Q: The target is large ribosomal subunit protein uL18 from Candidatus Berkelbacteria: MYQVPNRTTKRLARVRRIRAKLQGTAMRPRLSVHRSLTTLSAQLINDELGQTILAADSRGLTGKPVEKATLLGKKLADLAKTAGVAQIVFDRRGYKYHGQISSLATALRANGLEF

The starting nanobody is: QVQLVESGGGLVQAGDSLRLSCAASGRTSSLVLVAWFRQAPGKEREFVAAIFLLTGKTYYADSVRGRFTISKDNAKNTVNLRMNSLKSEDTAIYYCAAIEKPRSTELDRRENYDYWGQGTQVTVSS

Predicted complex (target, then binder):
């Protein structure tokens, strides 16, 4: 009996694996990044409970956008560690990994978060 | 808006135990941290203990470490303070407080808290 190769099934399996890697838990929550014209923000999310653990943004921080991203990364890392979080899943939400996004990620790692 | 209501205060003798409860109502899903503060007569309000609601991480003032335990009761949706080996120095009004948006890692600063209860009296006689 001939069976047609199932390319759709292989693609769906790959999509499910990617999404599973981005799912956050209480022990390893997902840091989801958002960028607007004037503000960089992020949320630390427990996807198992559908709840935000903490959030912060670049409002009130000073400097150029990349400098604000570095300060935001330090702020988020310090808050996360105080809340008992050491490991995260970094979700850049399709933004390219440079500029503000890479500066944020570098600062998060430099301040002790693992991802 | 969030309202916090403390309960469980009273008059006890030194060496006794008490359990305080903090019930939150309103938009409580936005709360990140709940803490207890206390204010003795003639003194400033001081930090006692805190718990992060989603991670369970706890913090204590040195004066109460080992005697007091802060915990979350998910079934009753309360934050409790179990106070063992009470001393006359523990006499105070005990306040529940909560943070919605953390601004600092300094959990012992009352200025960082968004909501406050009205307090419950604990009196420890010698």
């Amino acid at each position: 009996m001939y069976q047609v190769p199932n390319r759709t099934t292989k693609r769906l399996a790959r999509v499910r694996r990617i999404r599973a890697k981005l799912q956050g838990t209480a022990m390893r929550p997902r840091l989801s990044v958002h960028r607007s014209l004037t503000t960089l923000s992020a949320q630390l999310i427990n996807d198992e409970l559908g709840q935000t653990i903490l959030a912060a943004d670049s409002r009130g921080l000073t400097g150029k956008p990349v400098e604000k991203a570095t300060l935001l990364g330090k702020k988020l890392a310090d808050l996360a560690k105080t809340a008992g979080v050491a490991q995260i899943v970094f979700d850049r939400r399709g933004y390219k990994y440079h500029g503000q996004i890479s500066s944020l990620a570098t600062a998060l790692r430099a301040n002790g978060l693992e991802f | 808006q969030v309202q916090l209501v403390e309960s469980g205060g009273g008059l006890v003798q030194a060496g006794d135990s008490l359990r305080l409860s903090c019930a939150a109502s309103g938009r409580t899903s936005s709360l990140v941290l709940v803490a207890w503060f206390r204010q003795a007569p003639g003194k400033e309000r001081e930090f006692v203990a805190a718990i992060f609601l989603l991670t369970g991480k706890t913090y204590y003032a040195d004066s109460v470490r080992g005697r007091f335990t802060i915990s979350k009761d998910n079934a009753k949706n309360t934050v409790n303070l179990r106070m063992n080996s009470l001393k006359s120095e523990d006499t105070a009004i005990y306040y529940c407080a909560a943070i919605e948006k953390p601004r600092s890692t300094e959990l012992d600063r009352r200025e960082n808290y968004d909501y406050w209860g009205q307090g419950t009296q604990v009196t420890v006689s010698s």

A: All structures and effects on binding here are computed from a model's assessment of the interface, not measured.

Q: What does Pro102→Phe + Glu106→Tyr in the binder's CDR3 do?

A: Predicted affinity increases greatly, and this variant becomes the incumbent. Pro102 only grazes target Leu79, whereas Phe102 rests against target Leu54, Leu79, Thr82 and Ala83 and forms a backbone hydrogen bond with target Ala55. Replacing proline frees a backbone NH, and the ring covers a largely nonpolar patch. Binder Leu31 also gains a backbone bond to target Gln51. Position 106 makes no lasting contact before or after, so 102 is the likelier cause, though it isn't tested alone.

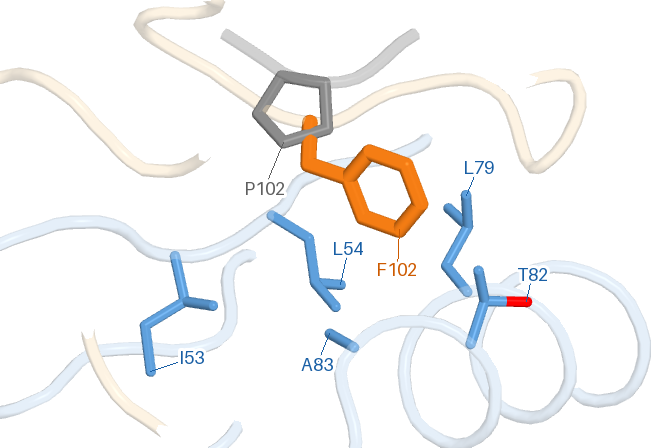
Pro102→Phe, with the old binder laid onto the new pose, shows the old side chain in gray, the new in orange, and target Leu54, Leu79, Thr82 and Ala83 in blue. Here and below, any dashes link polar atoms that lie close in one sampled model; the text follows the consensus of the predictions, so the two can differ.

Q: What about Thr55→Trp + Phe102→Tyr?

A: Computed binding goes down sharply, and the binder can no longer be placed reliably. In the incumbent, Thr55 of CDR2 hydrogen-bonds to the backbone of target Ala83 and lies against target Gly84. Tryptophan may be too bulky there, or the tyrosine hydroxyl may suit the nonpolar patch poorly.

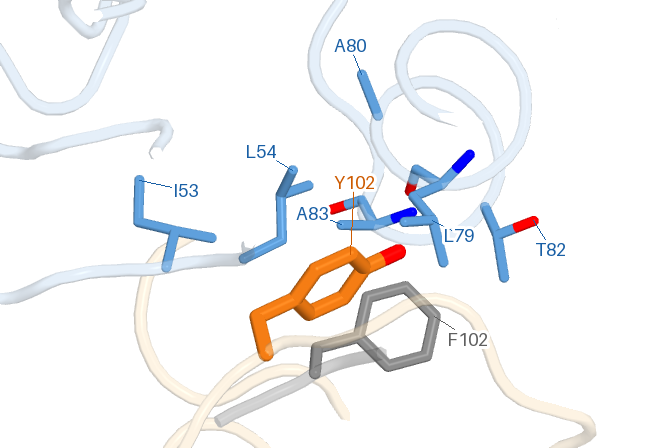
Phe102→Tyr is laid onto the earlier design's pose beside target Leu54, Leu79, Thr82 and Ala83.

Q: And Ser29→Gly + Phe52→Tyr?

A: This variant is predicted to bind far worse, again without a trustworthy pose. Binder Ser29 only brushes target Gln51, while Phe52 sits against target Thr82 and Ala83. An added hydroxyl might crowd that helix end, and glycine might loosen CDR1.

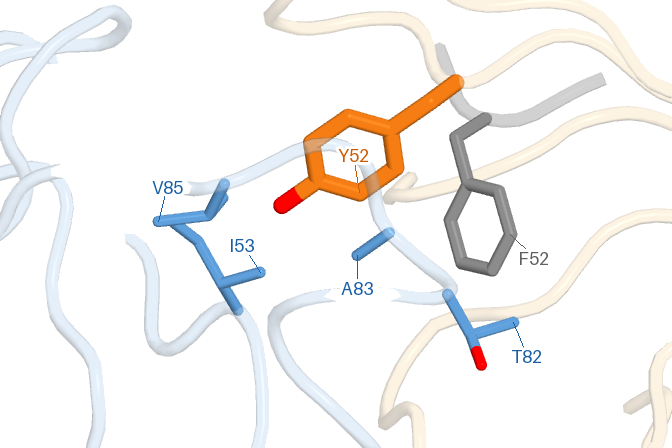
Phe52→Tyr appears with target Ile53, Thr82, Ala83 and Val85.

Q: How does Ser30→Thr + Phe52→Leu fare?

A: It is predicted to weaken binding greatly. Either residue at 30 just skims target Gln51. Leu52 keeps target Ala83 but loses Thr82. Binder Val32 and Leu54 also lose target Ile53, and binder Thr55 loses its hydrogen bond, suggesting that the aromatic ring helps seat its neighbours.

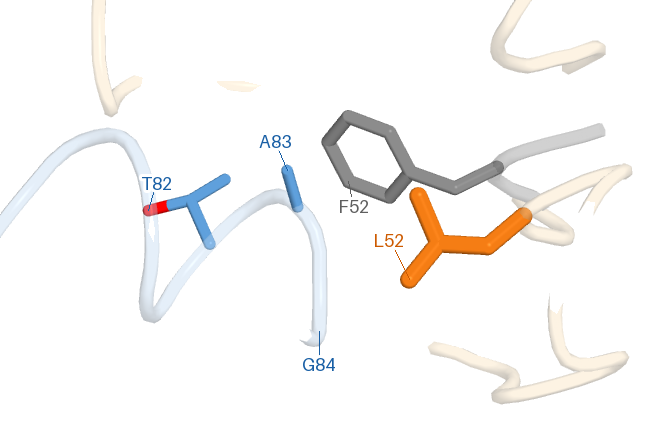
Phe52→Leu is shown with target Thr82, Ala83 and Gly84.

Q: What happens with Phe102→Leu + Arg103→Tyr?

A: Computed binding goes up, and both substitutions carry forward. Leu102 gives up target Ala83 but keeps Leu54, Leu79 and Thr82, and its backbone now bonds with target Ile53 as well as Ala55. Tyr103 leans on target Ala55, which arginine hardly reached. Binder Val32 gains contact with target Gln51, and binder Lys101 with target Leu54. The smaller leucine may let CDR3 pair more closely with the target strand, though either substitution could be responsible.

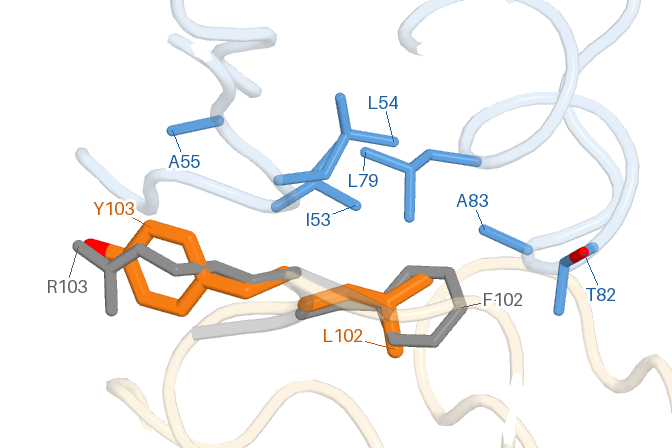
Phe102→Leu + Arg103→Tyr is drawn with target Ile53, Leu54, Ala55, Leu79 and Thr82.

Q: What does Ser104→Gly + Thr105→Asn do?

A: Predicted affinity decreases, so the incumbent stays. Binder position 104 remains marginal to target Leu79. Thr105 lies against target Asp78 and Leu79; asparagine keeps Leu79 and trades Asp78 for a hydrogen bond to target Thr82. That bond may not repay the lost packing, or glycine may make the loop too flexible.

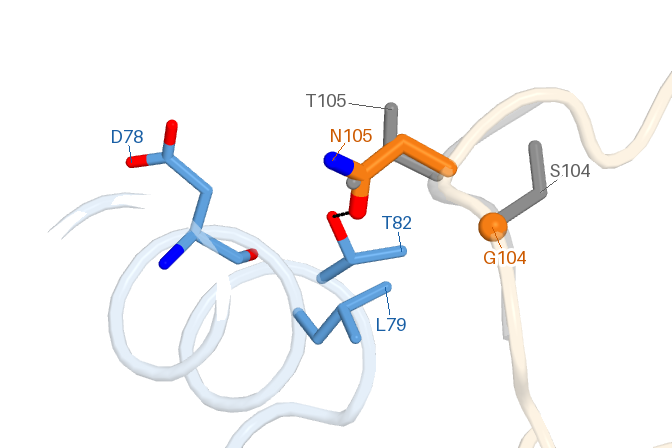
Ser104→Gly + Thr105→Asn appears beside target Asp78, Leu79 and Thr82.

Q: And Ser30→Thr + Leu102→Phe?

A: The pair is predicted to impair binding. Thr30 stays peripheral. Phe102 covers the same target residues as leucine, but its backbone bonds to target Ile53 and Ala55 are missing, as is binder Ser29's bond to target Gln51. This fits the idea that leucine allows better strand pairing.

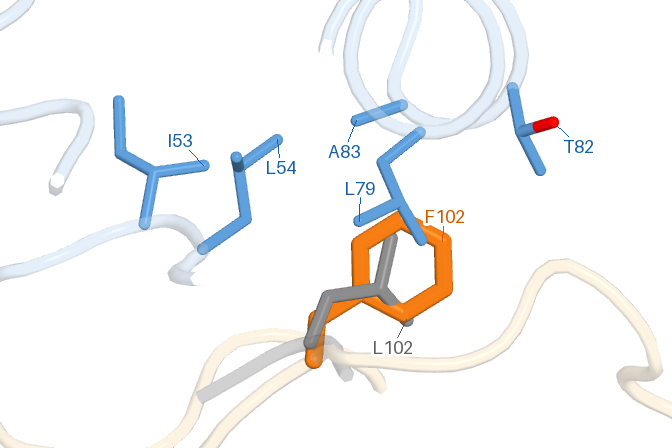
Leu102→Phe is shown among target Ile53, Leu54, Leu79 and Thr82.

Q: What about Ser29→Leu + Glu100→Lys?

A: Computed binding is essentially unchanged, and neither substitution is kept. Binder residue 29 bonds to target Gln51 through its backbone, which leucine can do equally well. Residue 100 only grazes target Thr52 with either charge, so both side chains seem to matter little.

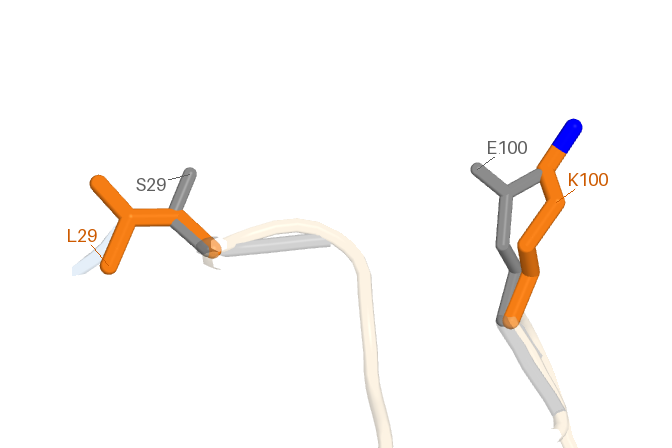
Ser29→Leu + Glu100→Lys is shown with no target residue close enough to draw.

Q: How does Lys57→Arg + Leu102→Ile fare?

A: It is predicted to bind worse. Arg57 stays against target Gly84 but lacks lysine's hydrogen bond to the backbone of target Lys81. Ile102 preserves the strand pairing and the contact with target Leu54, yet loses target Leu79 and Thr82. Branching nearer the backbone may limit its reach toward the helix. Either loss could explain the result.

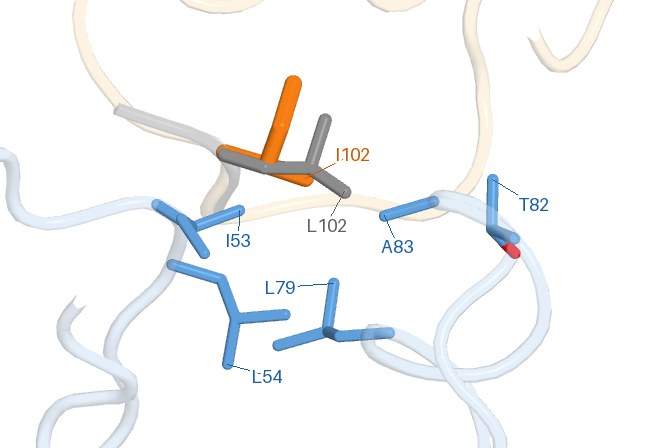
Leu102→Ile is drawn with target Ile53, Leu54, Leu79 and Thr82.

Q: What does Thr105→His do by itself?

A: Computed binding goes down. Histidine meets target Thr82 in place of Asp78 and Leu79. Compact, branched threonine probably fits this part of the helix better than a flat ring does.

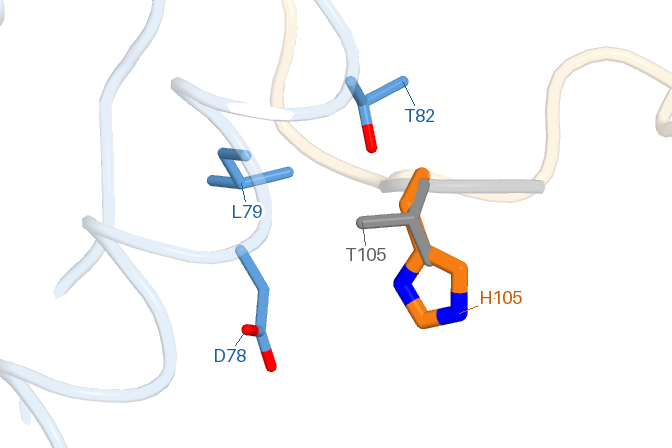
Thr105→His appears with target Asp78, Leu79 and Thr82.

Q: And Leu31→Ile + Leu54→Asn in the binder?

A: Predicted affinity decreases steeply, and no dependable pose emerges. In the incumbent, binder Leu54 nestles against target Ala26 and Ile53, a nonpolar surface that polar asparagine would plausibly suit poorly. Isoleucine at 31 might also disturb that residue's backbone bond to target Gln51.

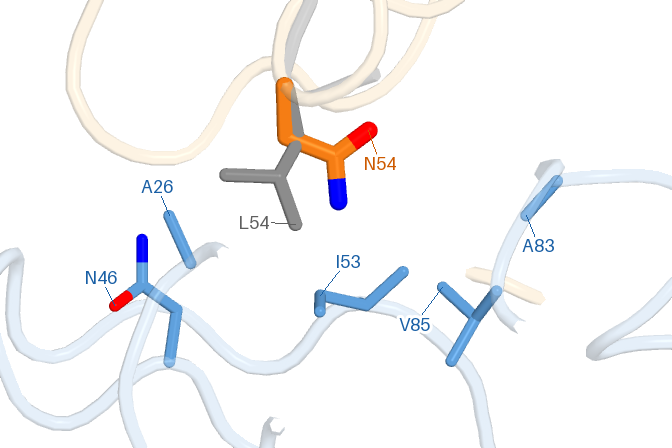
Binder Leu54→Asn is laid onto the earlier design's pose near target Ala26, Asn46, Ile53, Ala83 and Val85.

Q: What happens with Lys101→Asn + Tyr103→Leu?

A: This is predicted to weaken binding. Lys101 lies along target Thr52 and Leu54, whereas asparagine only skims the strand. Leu103 retains the contact with target Ala55. The visible loss is at 101, perhaps because asparagine lacks lysine's hydrocarbon stretch, but removing the ring at 103 could contribute.

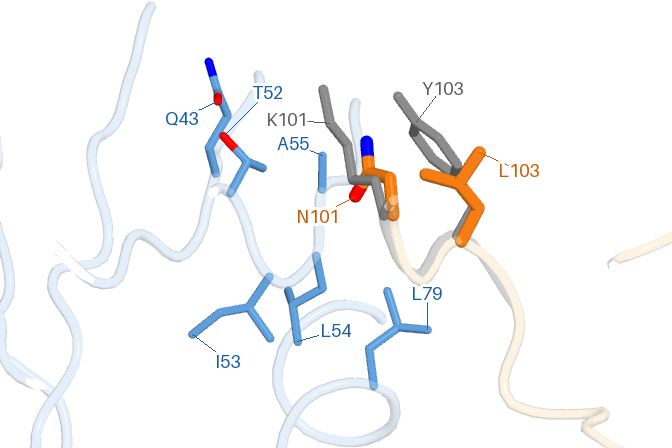
Lys101→Asn + Tyr103→Leu is shown along target Thr52, Ile53, Leu54 and Ala55.

Q: What about Val32→Phe + Thr105→Ile?

A: Predicted affinity holds about level, and the incumbent stays. Ile105, branched like threonine, keeps target Asp78 and Leu79. Phe32 keeps target Ile53 and exchanges Gln51 for Ala83. Binder Ser29, Leu54 and Lys101 each lose some contact with the target strand, so the contacts don't readily explain the even result.

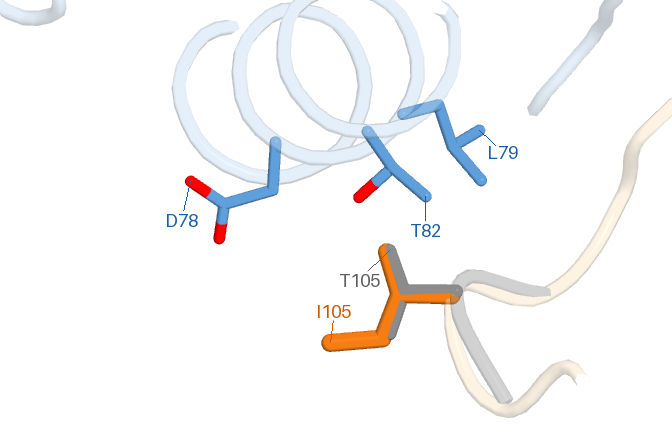
Thr105→Ile is drawn beside target Asp78, Leu79 and Thr82.

Q: How does Lys101→Val fare?

A: It is predicted to improve binding and joins the incumbent. Valine touches target Thr52 and Leu54 just as lysine does, so the contacts alone don't explain the gain. Valine favors an extended backbone and may steady the strand pairing next door, while offering nonpolar surface without a flexible, charged tip.

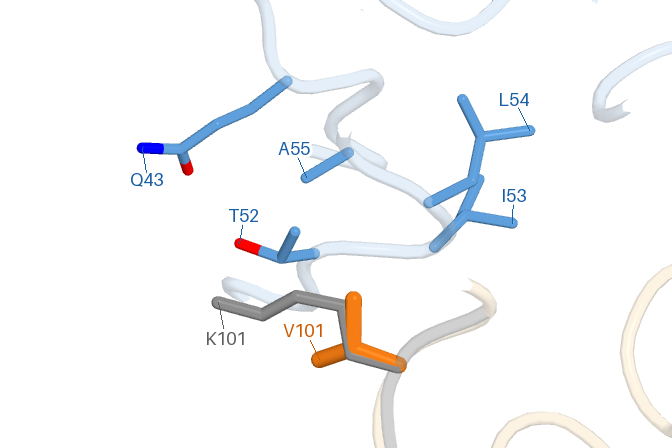
Lys101→Val appears with target Thr52, Ile53, Leu54 and Ala55.

Q: And Val32→Pro + Phe52→Leu?

A: Computed binding goes down. Pro32 keeps target Ile53 but loses Gln51, and Leu52 again keeps target Ala83 but loses Thr82. The repeat points toward a need for phenylalanine's broad face, although position 52 is never changed alone.

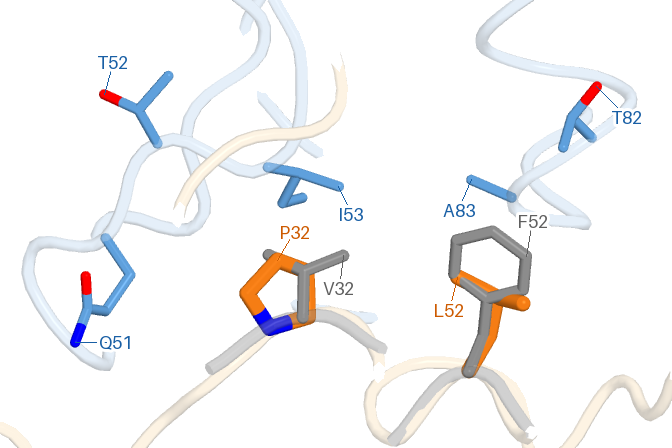
Val32→Pro + Phe52→Leu is shown with target Gln51, Ile53, Thr82 and Ala83.

Q: What does Tyr59→Phe + Leu102→Gly do?

A: The variant is predicted to bind far worse, and its placement is uncertain. Binder Tyr59 rests on target Thr82 and hydrogen-bonds to its backbone, and phenylalanine lacks the hydroxyl for that. Glycine removes the side chain spanning target Leu54, Leu79 and Thr82. Both losses plausibly matter.

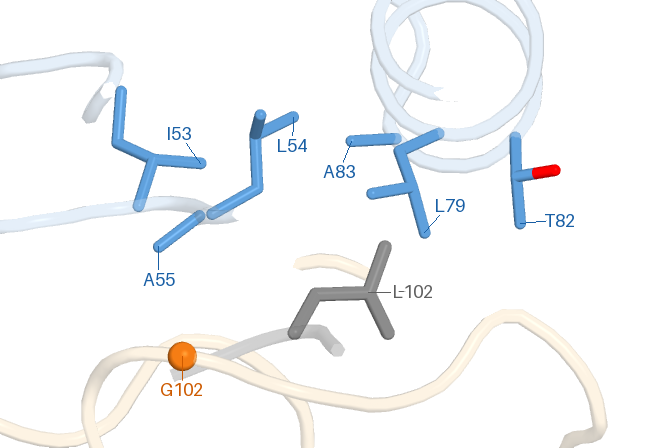
Leu102→Gly is laid onto the earlier design's pose near target Leu54, Ala55, Leu79 and Thr82.

Q: Which design is best overall?

A: The incumbent carrying Lys101→Val + Pro102→Leu + Arg103→Tyr + Glu106→Tyr has a confidently modelled interface and is predicted to bind far better than the start. Its sequence is: QVQLVESGGGLVQAGDSLRLSCAASGRTSSLVLVAWFRQAPGKEREFVAAIFLLTGKTYYADSVRGRFTISKDNAKNTVNLRMNSLKSEDTAIYYCAAIEVLYSTYLDRRENYDYWGQGTQVTVSS

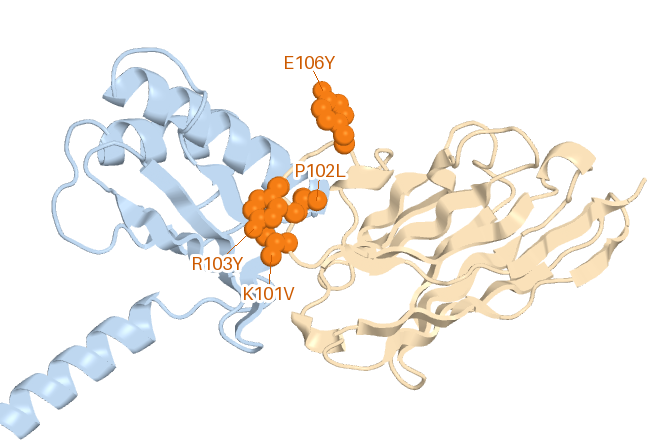
The whole final complex shows the target in pale blue and the binder in pale orange, with side chains that differ from the start as orange spheres.

Q: What does this target want from a binder?

A: The predictions favor a CDR3 that pairs its backbone with target Ile53 and Ala55 and places leucine at 102 between target Leu54 and the helix bearing Leu79 and Thr82. Around it, they favor valine at 101, accommodate tyrosine at 103, and prefer a compact, branched residue such as threonine at 105.

In CDR2, they favor keeping Phe52 on the target helix, nonpolar Leu54 against target Ala26 and Ile53, and Thr55, Lys57 and Tyr59 as hydrogen-bond donors to the target backbone from Lys81 to Ala83. CDR1 holds target Gln51 through the backbone at 29 and 31.

They disfavor histidine at binder position 105. With less certainty, because these substitutions come paired, they also argue against proline, glycine, isoleucine or tyrosine at 102, asparagine at 54, 101 or 105, and leucine or tyrosine at 52.